# Shaping a nanobody against a fungal Cx9C protein

The target is mitochondrial Cx9C motif-containing protein 4 from Agaricomycotina, possibly just one domain of it. The binding site is largely helical, with adjoining loops, and mixes hydrophobic and polar side chains.

Target sequence: MSLILLYFSACALQSCLNKHTYTPEKCSTHMRDLYQCCAEFYESTGDKGESTACPMPNVTRRWLKSHPPDAVK

Starting nanobody: QVQLVESGGGLVQPGGRLRLSCAASGFPSIFAVIQWYRQSPGTERELVAAILLSTGSTDYGDSVKGRFTISRDNAKTTVYLEMNSLKPEDTATYYCSAYEMLTQYWGRGTQVTVSS

Folding the sequences together gives this model.
């Protein structure tokens, strides 16, 4: 996963949350998309990459395991 | 570890003013939306106001628009609810809450009572 794709996903989530500050659950797909990008970024860098848009690697993976794609529709 | 601690509740007369504070920390990401909810006995919790911590974007429930203001400090560690023109129907337990990456976090609540 390139850093460009990670930034794009983070910007998409931020834009959605600005529009839907009162109803942030409408941005749920953007939330999962970002953390999926985070996990791919960590895999490609051996957990050595850092981004302010991502939580720590273990947090990212645990979150994705507990939020499968069909849980965020 | 996410922590949300409310303070500033109390007894106030109709037409009065009160400011609630929420000390907020420990979020795993920069995408937390901090919220104030309220609940009176026998009712469902009502979302009152929300702020996106990262940008300061705000929104309000119709019942409090123009009377309540949500804000944050420069360090983004404290969120405030300024309540003006208080009415008896604003009497409730007020909860600081956070929605962050599909997870809802809750504070313990602070009581606001508006009575003459």

All structures and binding outcomes here are computed, and none has been tested experimentally. Numbering runs sequentially along each chain and follows no antibody scheme. Every replacement is in the binder, and each mutant is built from and compared with the incumbent, the best design so far.

## 1. Phe31Met

In CDR1, Phe31 rests against target Ala10, Leu13, Gln14, Leu17, Leu34 and Ala53. Is Phe31Met worth making?

Prediction: Probably not; binding is predicted to fall sharply, and no reliable pose emerges. Methionine is hydrophobic too, but this patch probably needs the ring's broad, rigid face.

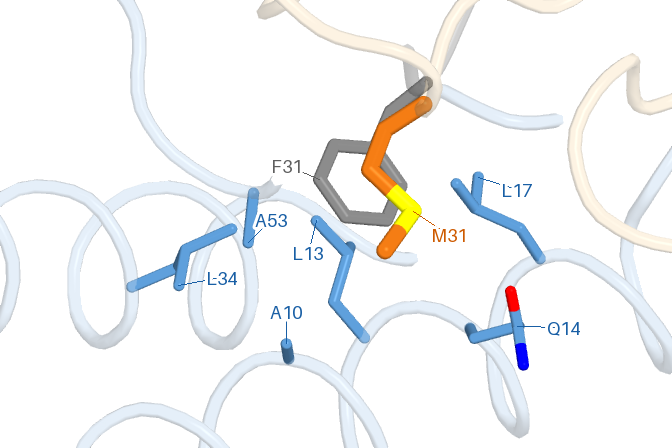
Phe31Met beside target Leu13, Leu17 and Leu34, with the old side chain gray, the new one orange and target residues blue. Each close-up shows one of several predicted models, with close polar atoms joined by dashes; the discussion ignores those that don't recur across predictions.

## 2. Ser29Gln and Leu52Phe

Ser29 in CDR1 grazes target Tyr35, while Leu52 in CDR2 lies against target Leu17 and Asn18. Should Ser29Gln with Leu52Phe strengthen or weaken binding?

Prediction: It is expected to weaken it greatly, leaving the binder's placement uncertain. Both side chains grow, so crowding is plausible, though neither can be singled out.

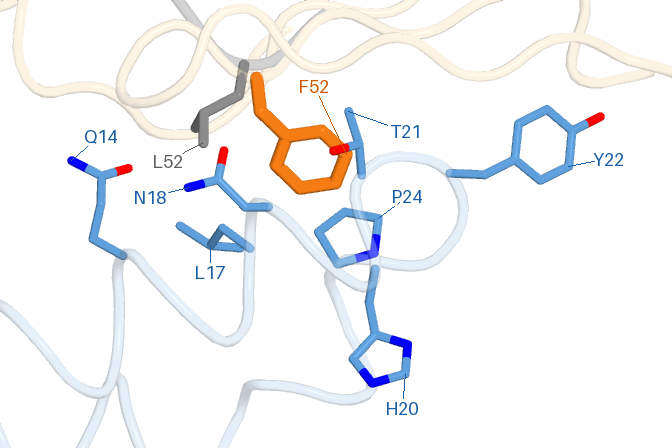
Leu52Phe overlaid on the incumbent's pose, near target Leu17 and Asn18.

## 3. Val33His and Leu102Val

Val33 in CDR1 touches target Pro24. Leu102 in CDR3 meets target Ser28, Met31, Trp63, His67 and Val72. Are Val33His and Leu102Val a help, a hindrance or neither?

Prediction: A major hindrance to modelled binding, with no dependable pose. Histidine may be too bulky and polar beside the proline, or valine too short to replace leucine.

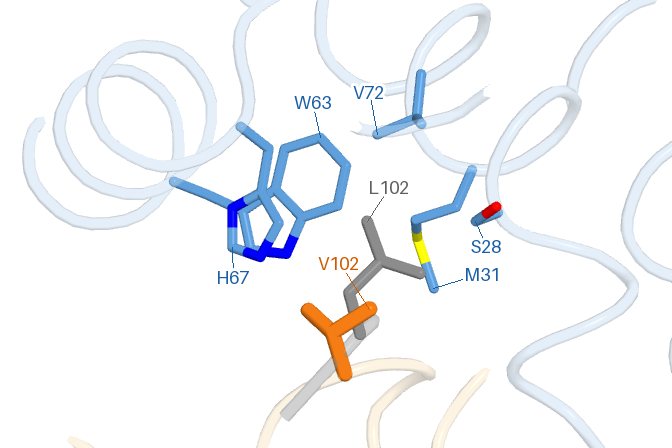
Leu102Val with target Met31, Trp63 and His67.

## 4. Ile30Ser and Met101Phe

Ile30 in CDR1 brushes target Thr52. Met101 in CDR3 sits among target Leu13, Met31, Tyr35 and Trp63, its backbone hydrogen-bonded to that tryptophan. Is a colleague right that Ile30Ser with Met101Phe binds more poorly?

Prediction: Yes, far more poorly in the model, which finds no convincing arrangement. A rigid ring may fit badly where methionine can bend, although the serine could also contribute.

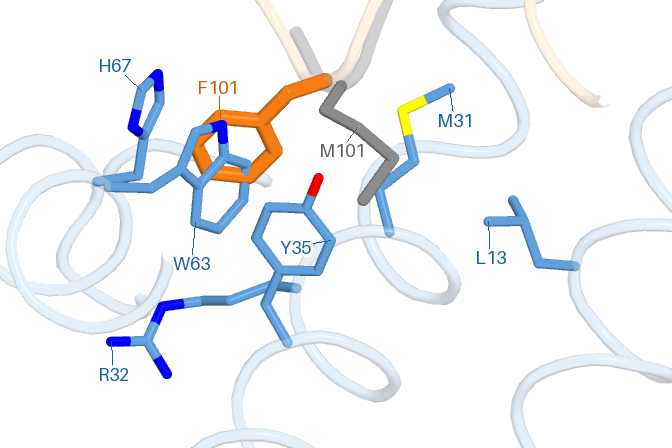
Met101Phe overlaid on the incumbent's pose, among target Leu13, Met31, Tyr35 and Trp63.

## 5. Ser29His and Phe31Ser

Ser29 skims target Tyr35, and Phe31 covers the patch around target Leu13, Leu17 and Leu34. Are Ser29His and Phe31Ser worthwhile?

Prediction: Probably not; computed binding drops steeply and the pose is unresolved. Losing the ring again seems a likely cause, since small, polar serine cannot cover those leucines, but histidine's part is unknown.

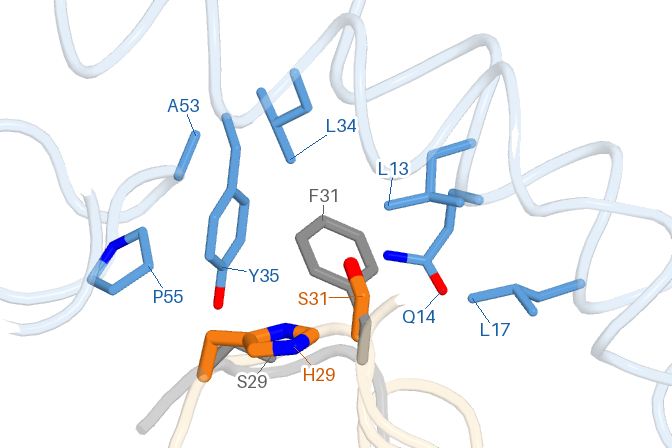
Phe31Ser and Ser29His near target Leu13, Leu17, Leu34 and Tyr35.

## 6. Tyr99Phe and Leu102Tyr

Tyr99 in CDR3 contacts target Pro24, Glu25 and Met31, while Leu102 reaches target Met31 and Trp63, among others. Does Tyr99Phe with Leu102Tyr strengthen or weaken binding?

Prediction: It is predicted to weaken it severely. Phe99 keeps the tyrosine's partners. Tyr102 holds target Ser28 and His67 but loses Met31, Trp63 and Val72, suggesting that its ring fits poorly in leucine's hydrophobic niche.

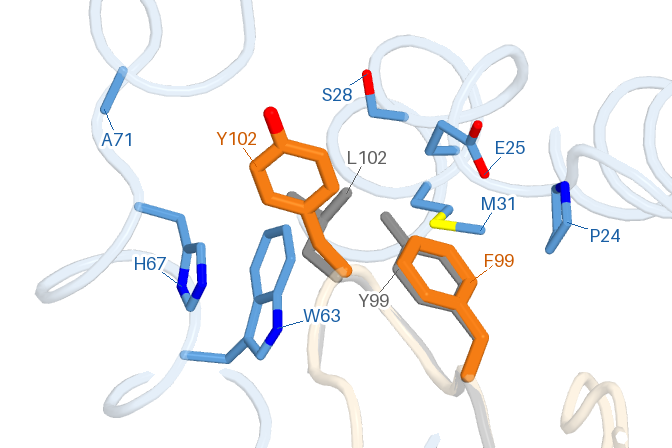
Leu102Tyr and Tyr99Phe with target Pro24, Ser28, Met31 and His67.

## 7. Asp59Met and Leu102Phe

Asp59 in CDR2 leans on target Tyr22, and Leu102 adjoins target Met31 and Trp63. What is the verdict on Asp59Met with Leu102Phe?

Prediction: A large hindrance to expected binding, without a trustworthy pose. This fits the idea that rings are unsuitable at position 102, but losing the aspartate could matter as well.

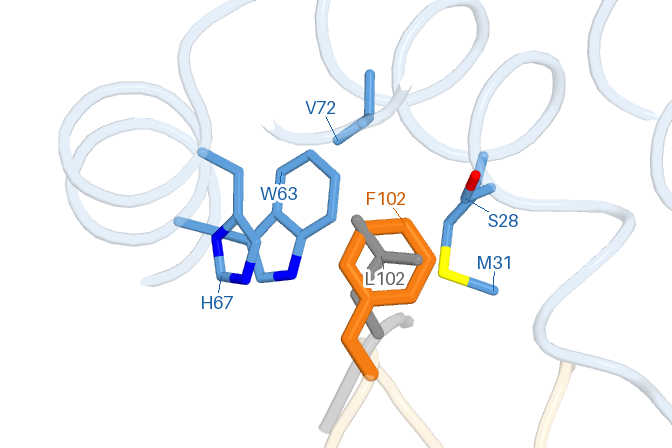
Leu102Phe with target Met31, Trp63 and Val72.

## 8. Ala50Glu

Ala50 in CDR2 sits against target Thr21. Is it true that the Ala50Glu mutant binds less well than the incumbent?

Prediction: Yes, modelled binding is much weaker, and no credible complex forms. A space suited to a methyl group probably cannot take a longer side chain whose charge needs water or a partner.

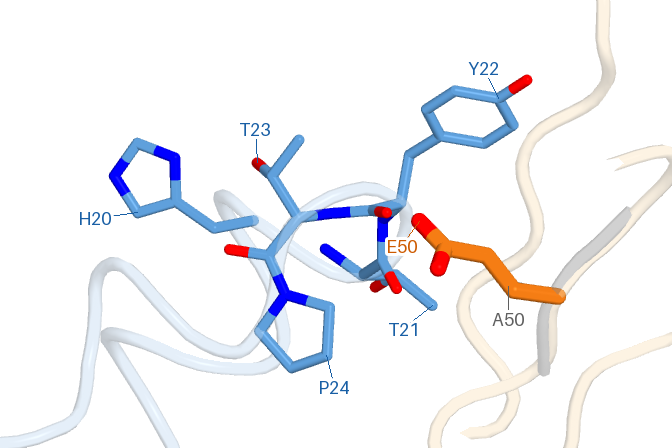
Ala50Glu overlaid on the incumbent's pose, beside target Thr21 and Tyr22.

## 9. Gln35Ile and Asp59Asn

Gln35, at the end of CDR1, lightly meets target Pro24, and Asp59 touches target Tyr22. Are Gln35Ile and Asp59Asn worth trying?

Prediction: Probably not; predicted binding falls a long way, with no settled pose. Isoleucine removes a hydrogen-bonding group and asparagine removes a charge. Either could matter, and the original contacts do not tell which.

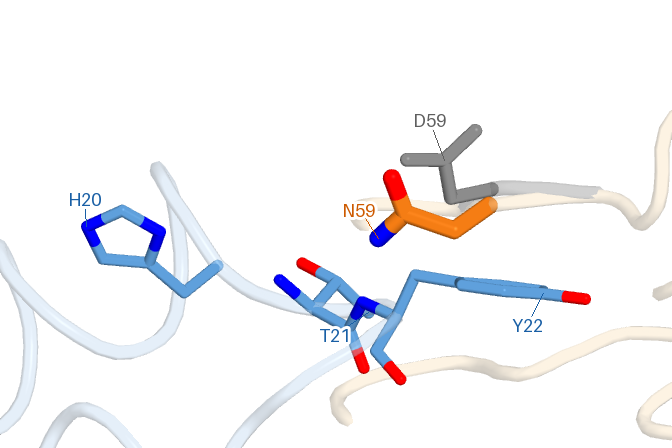
Asp59Asn overlaid on the incumbent's pose, near target Tyr22.

## 10. Thr55Ser

Thr55 in CDR2 contacts target Gln14 and Asn18, hydrogen-bonding to the latter. Does Thr55Ser strengthen or weaken binding?

Prediction: It is predicted to strengthen it, and this mutant becomes the incumbent. Ser55 keeps the hydrogen bond while shedding the packing contacts. The hydroxyl appears to be the useful part, and threonine's methyl may crowd this polar spot.

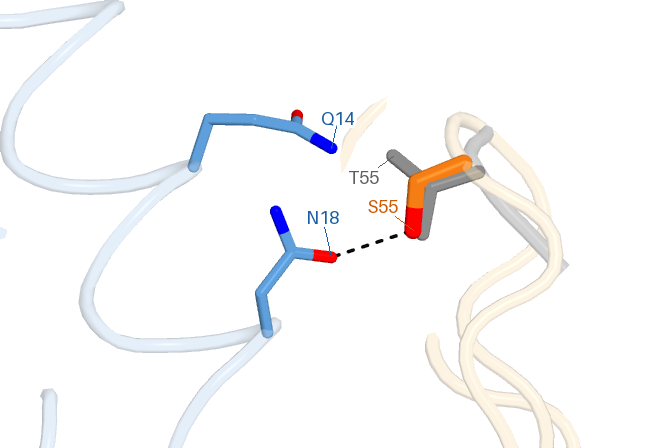
Thr55Ser with target Gln14 and Asn18.

## 11. Ser54Ile and Ser57His

In CDR2, Ser54 hydrogen-bonds to target Gln14. Ser57 touches target Asn18 and hydrogen-bonds to its backbone and to target Thr21. Do Ser54Ile and Ser57His help or hinder?

Prediction: Neither, really; computed binding is similar, so the incumbent stays. His57 preserves serine's interactions, while Ile54 trades its hydrogen bond for packing. Elsewhere, Ser29 bonds to target Tyr35, and Met101 leaves target Met31 for Pro55 and Val59. These exchanges may cancel.

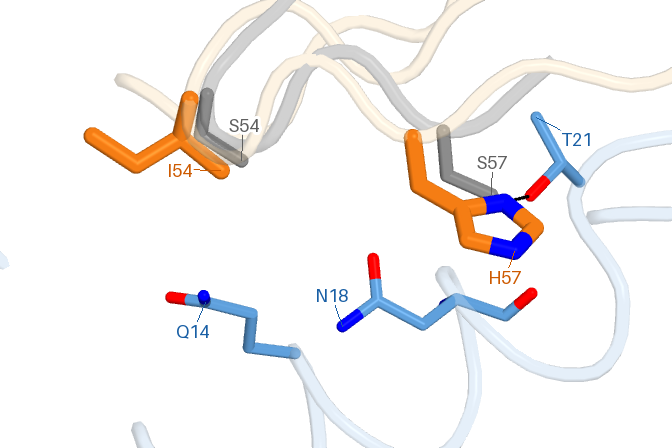
Ser57His and Ser54Ile with target Gln14, Asn18 and Thr21.

## 12. Ser54Ile

Ser54 still hydrogen-bonds to target Gln14. Is a colleague right to expect poorer binding from Ser54Ile alone?

Prediction: No, predicted binding is comparable, and serine stays. Ile54 lies against the glutamine, and the same shifts at Ser29 and Met101 appear, so they do not require His57. Packing apparently compensates for the hydrogen bond.

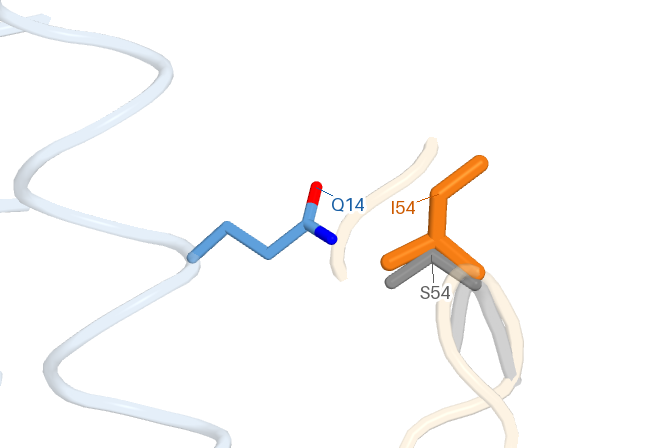
Ser54Ile beside target Gln14.

## 13. Ser57His and Glu100Asp

Ser57 bonds to target Thr21 and the Asn18 backbone, while Glu100 in CDR3 just reaches target Tyr35. Are Ser57His and Glu100Asp worth making?

Prediction: Probably, yes. A gain is predicted, and both join Ser55 in the new incumbent. His57, which can donate and accept hydrogen bonds, keeps serine's partners. The shorter Asp100 has no lasting target contact. The contacts do not explain the gain, and neither replacement is tested alone.

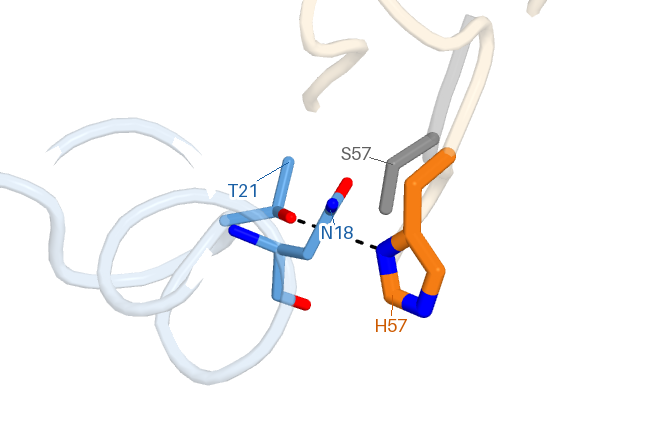
Ser57His with target Asn18 and Thr21.

## 14. Ser54Ile and Tyr99Val

Ser54 bonds to target Gln14, and Tyr99 spans target Pro24, Glu25 and Met31. Does Ser54Ile with Tyr99Val strengthen or weaken binding?

Prediction: Neither; predicted binding stays about the same, and the incumbent stands. Ile54 rests on target Gln14, and Val99 retains only Pro24. Leu102 gains target Glu25 but loses His67, and Leu52 loses target Asn18. The large ring at position 99 seems dispensable.

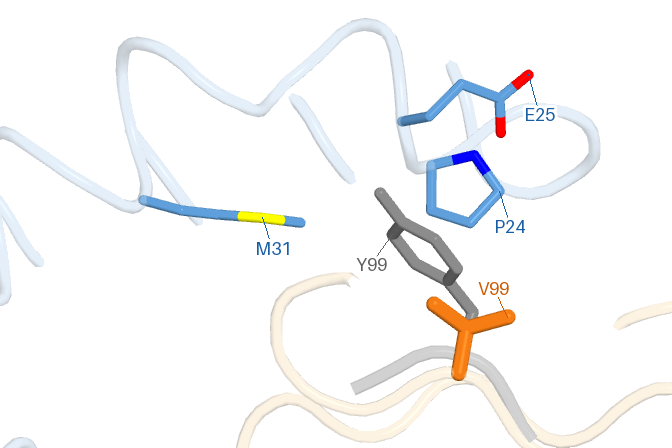
Tyr99Val with target Pro24, Glu25 and Met31.

## 15. Ser54Ile and Gln104Arg

Ser54 bonds to target Gln14, whereas Gln104 in CDR3 has no stable target partner. How would you judge Ser54Ile with Gln104Arg?

Prediction: A hindrance to modelled binding, so neither is kept. Ile54 meets target Gln14, and Arg104 forms a salt bridge with target Glu25. Gln35 bonds to the backbone of target Thr21 and Tyr22, and Ala50 reaches that tyrosine. However, Met101 loses target Leu13 and Met31, which may outweigh those additions.

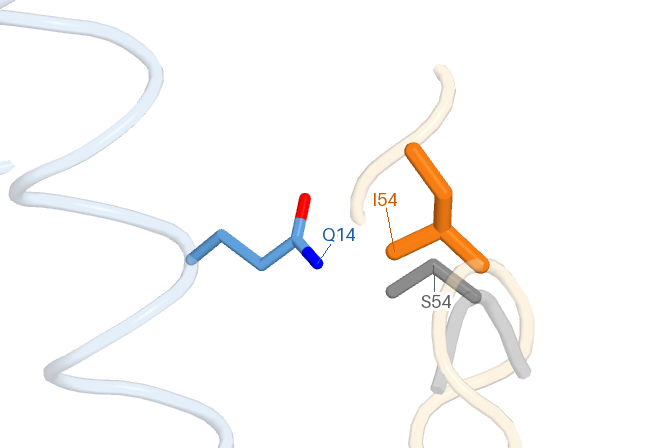
Ser54Ile next to target Gln14.

## 16. Ser54Ile

The incumbent, now carrying His57 and Asp100, retains the bond from Ser54 to target Gln14. Is it true that Ser54Ile binds more poorly in this setting?

Prediction: No, computed binding is comparable, and serine remains. Isoleucine again substitutes packing against the glutamine, with nothing shifting elsewhere. This points to Arg104, alone or combined with Ile54, as the source of the previous mutant's decline.

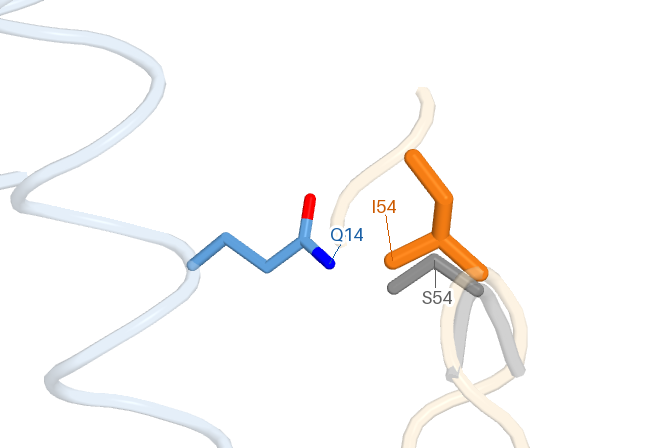
Ser54Ile and target Gln14.

## 17. Met101Phe

Met101 nestles among target Leu13, Met31, Tyr35 and Trp63, with a backbone hydrogen bond to the tryptophan. Is Met101Phe worthwhile by itself?

Prediction: Probably not; binding is predicted to fall heavily, and methionine stays. Phe101 keeps all those interactions, so the contacts do not explain the loss. The stiffer ring may reach the same neighbours only with strain.

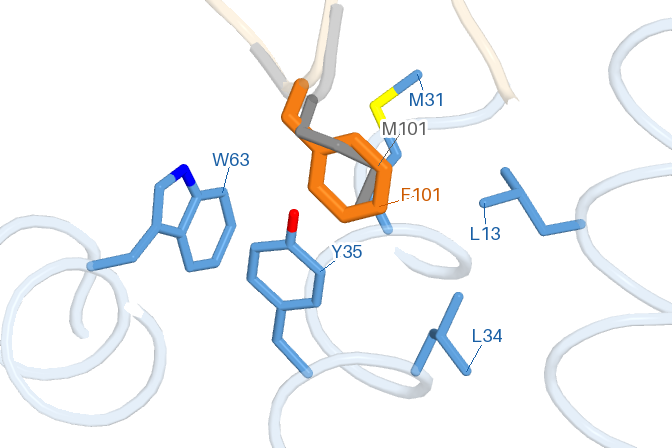
Met101Phe among target Leu13, Met31, Tyr35 and Trp63.

## 18. Tyr99Val and Gln104Arg

Tyr99 touches target Pro24, Glu25 and Met31, and Gln104 has no persistent contact. Does Tyr99Val with Gln104Arg strengthen or weaken binding?

Prediction: It is predicted to strengthen it, and both are kept. Val99 touches only target Pro24, and Arg104 has no steady partner, so a salt bridge is not the evident cause. Ile30 gains target Thr52, while Val33 and Gln35 engage target Thr21. Leu47 loses its backbone bond to target Tyr22, Leu52 loses target Asn18, and Met101 loses target Leu13. Neither replacement helps when paired with Ser54Ile, so together they may let the binder settle differently.

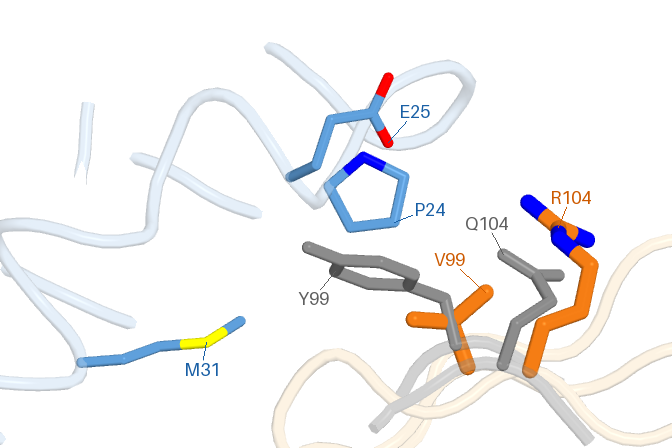
Tyr99Val and Gln104Arg with target Pro24, Glu25 and Met31.

## What this target wants

The best design carries Thr55Ser, Ser57His, Tyr99Val, Glu100Asp and Gln104Arg. It has a confidently modelled interface and far better predicted binding than the start.

Final nanobody: QVQLVESGGGLVQPGGRLRLSCAASGFPSIFAVIQWYRQSPGTERELVAAILLSSGHTDYGDSVKGRFTISRDNAKTTVYLEMNSLKPEDTATYYCSAVDMLTRYWGRGTQVTVSS

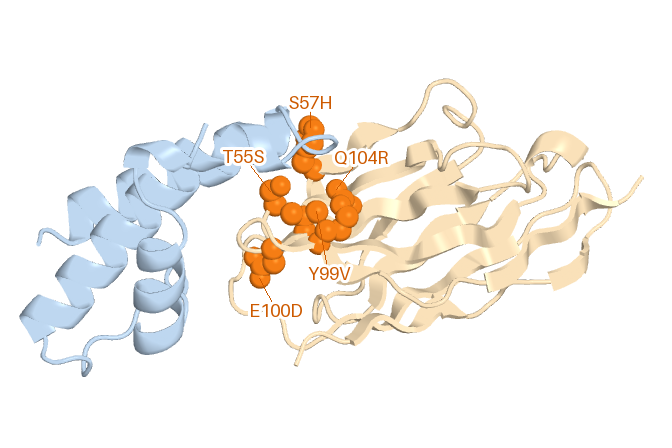
The final complex, with the target pale blue, the binder pale orange and side chains that differ from the start as orange spheres.

The predictions favor hydrophobic anchors of particular shapes: aromatic Phe31 over target Leu13, Leu17 and Leu34, flexible Met101 against target Tyr35 and Trp63, and Leu102 beside target Met31 and Trp63. The evidence for Leu102 comes only from paired replacements.

Around target Asn18, they favor hydrogen bonding from a small Ser55 and from His57, adopted together with Asp100. Position 54 accepts serine or isoleucine. At the target's Thr21–Tyr22 loop, the favored design keeps Ala50 small and uncharged, with hydrogen bonds from Gln35 and the framework backbone at Tyr60 and Gly61. Compact Val99 suffices against target Pro24 and is favored in combination with Arg104.

The predictions argue against removing the ring at binder position 31, adding one at 101 or probably 102, placing glutamate at 50, or pursuing a salt bridge at the expense of hydrophobic packing.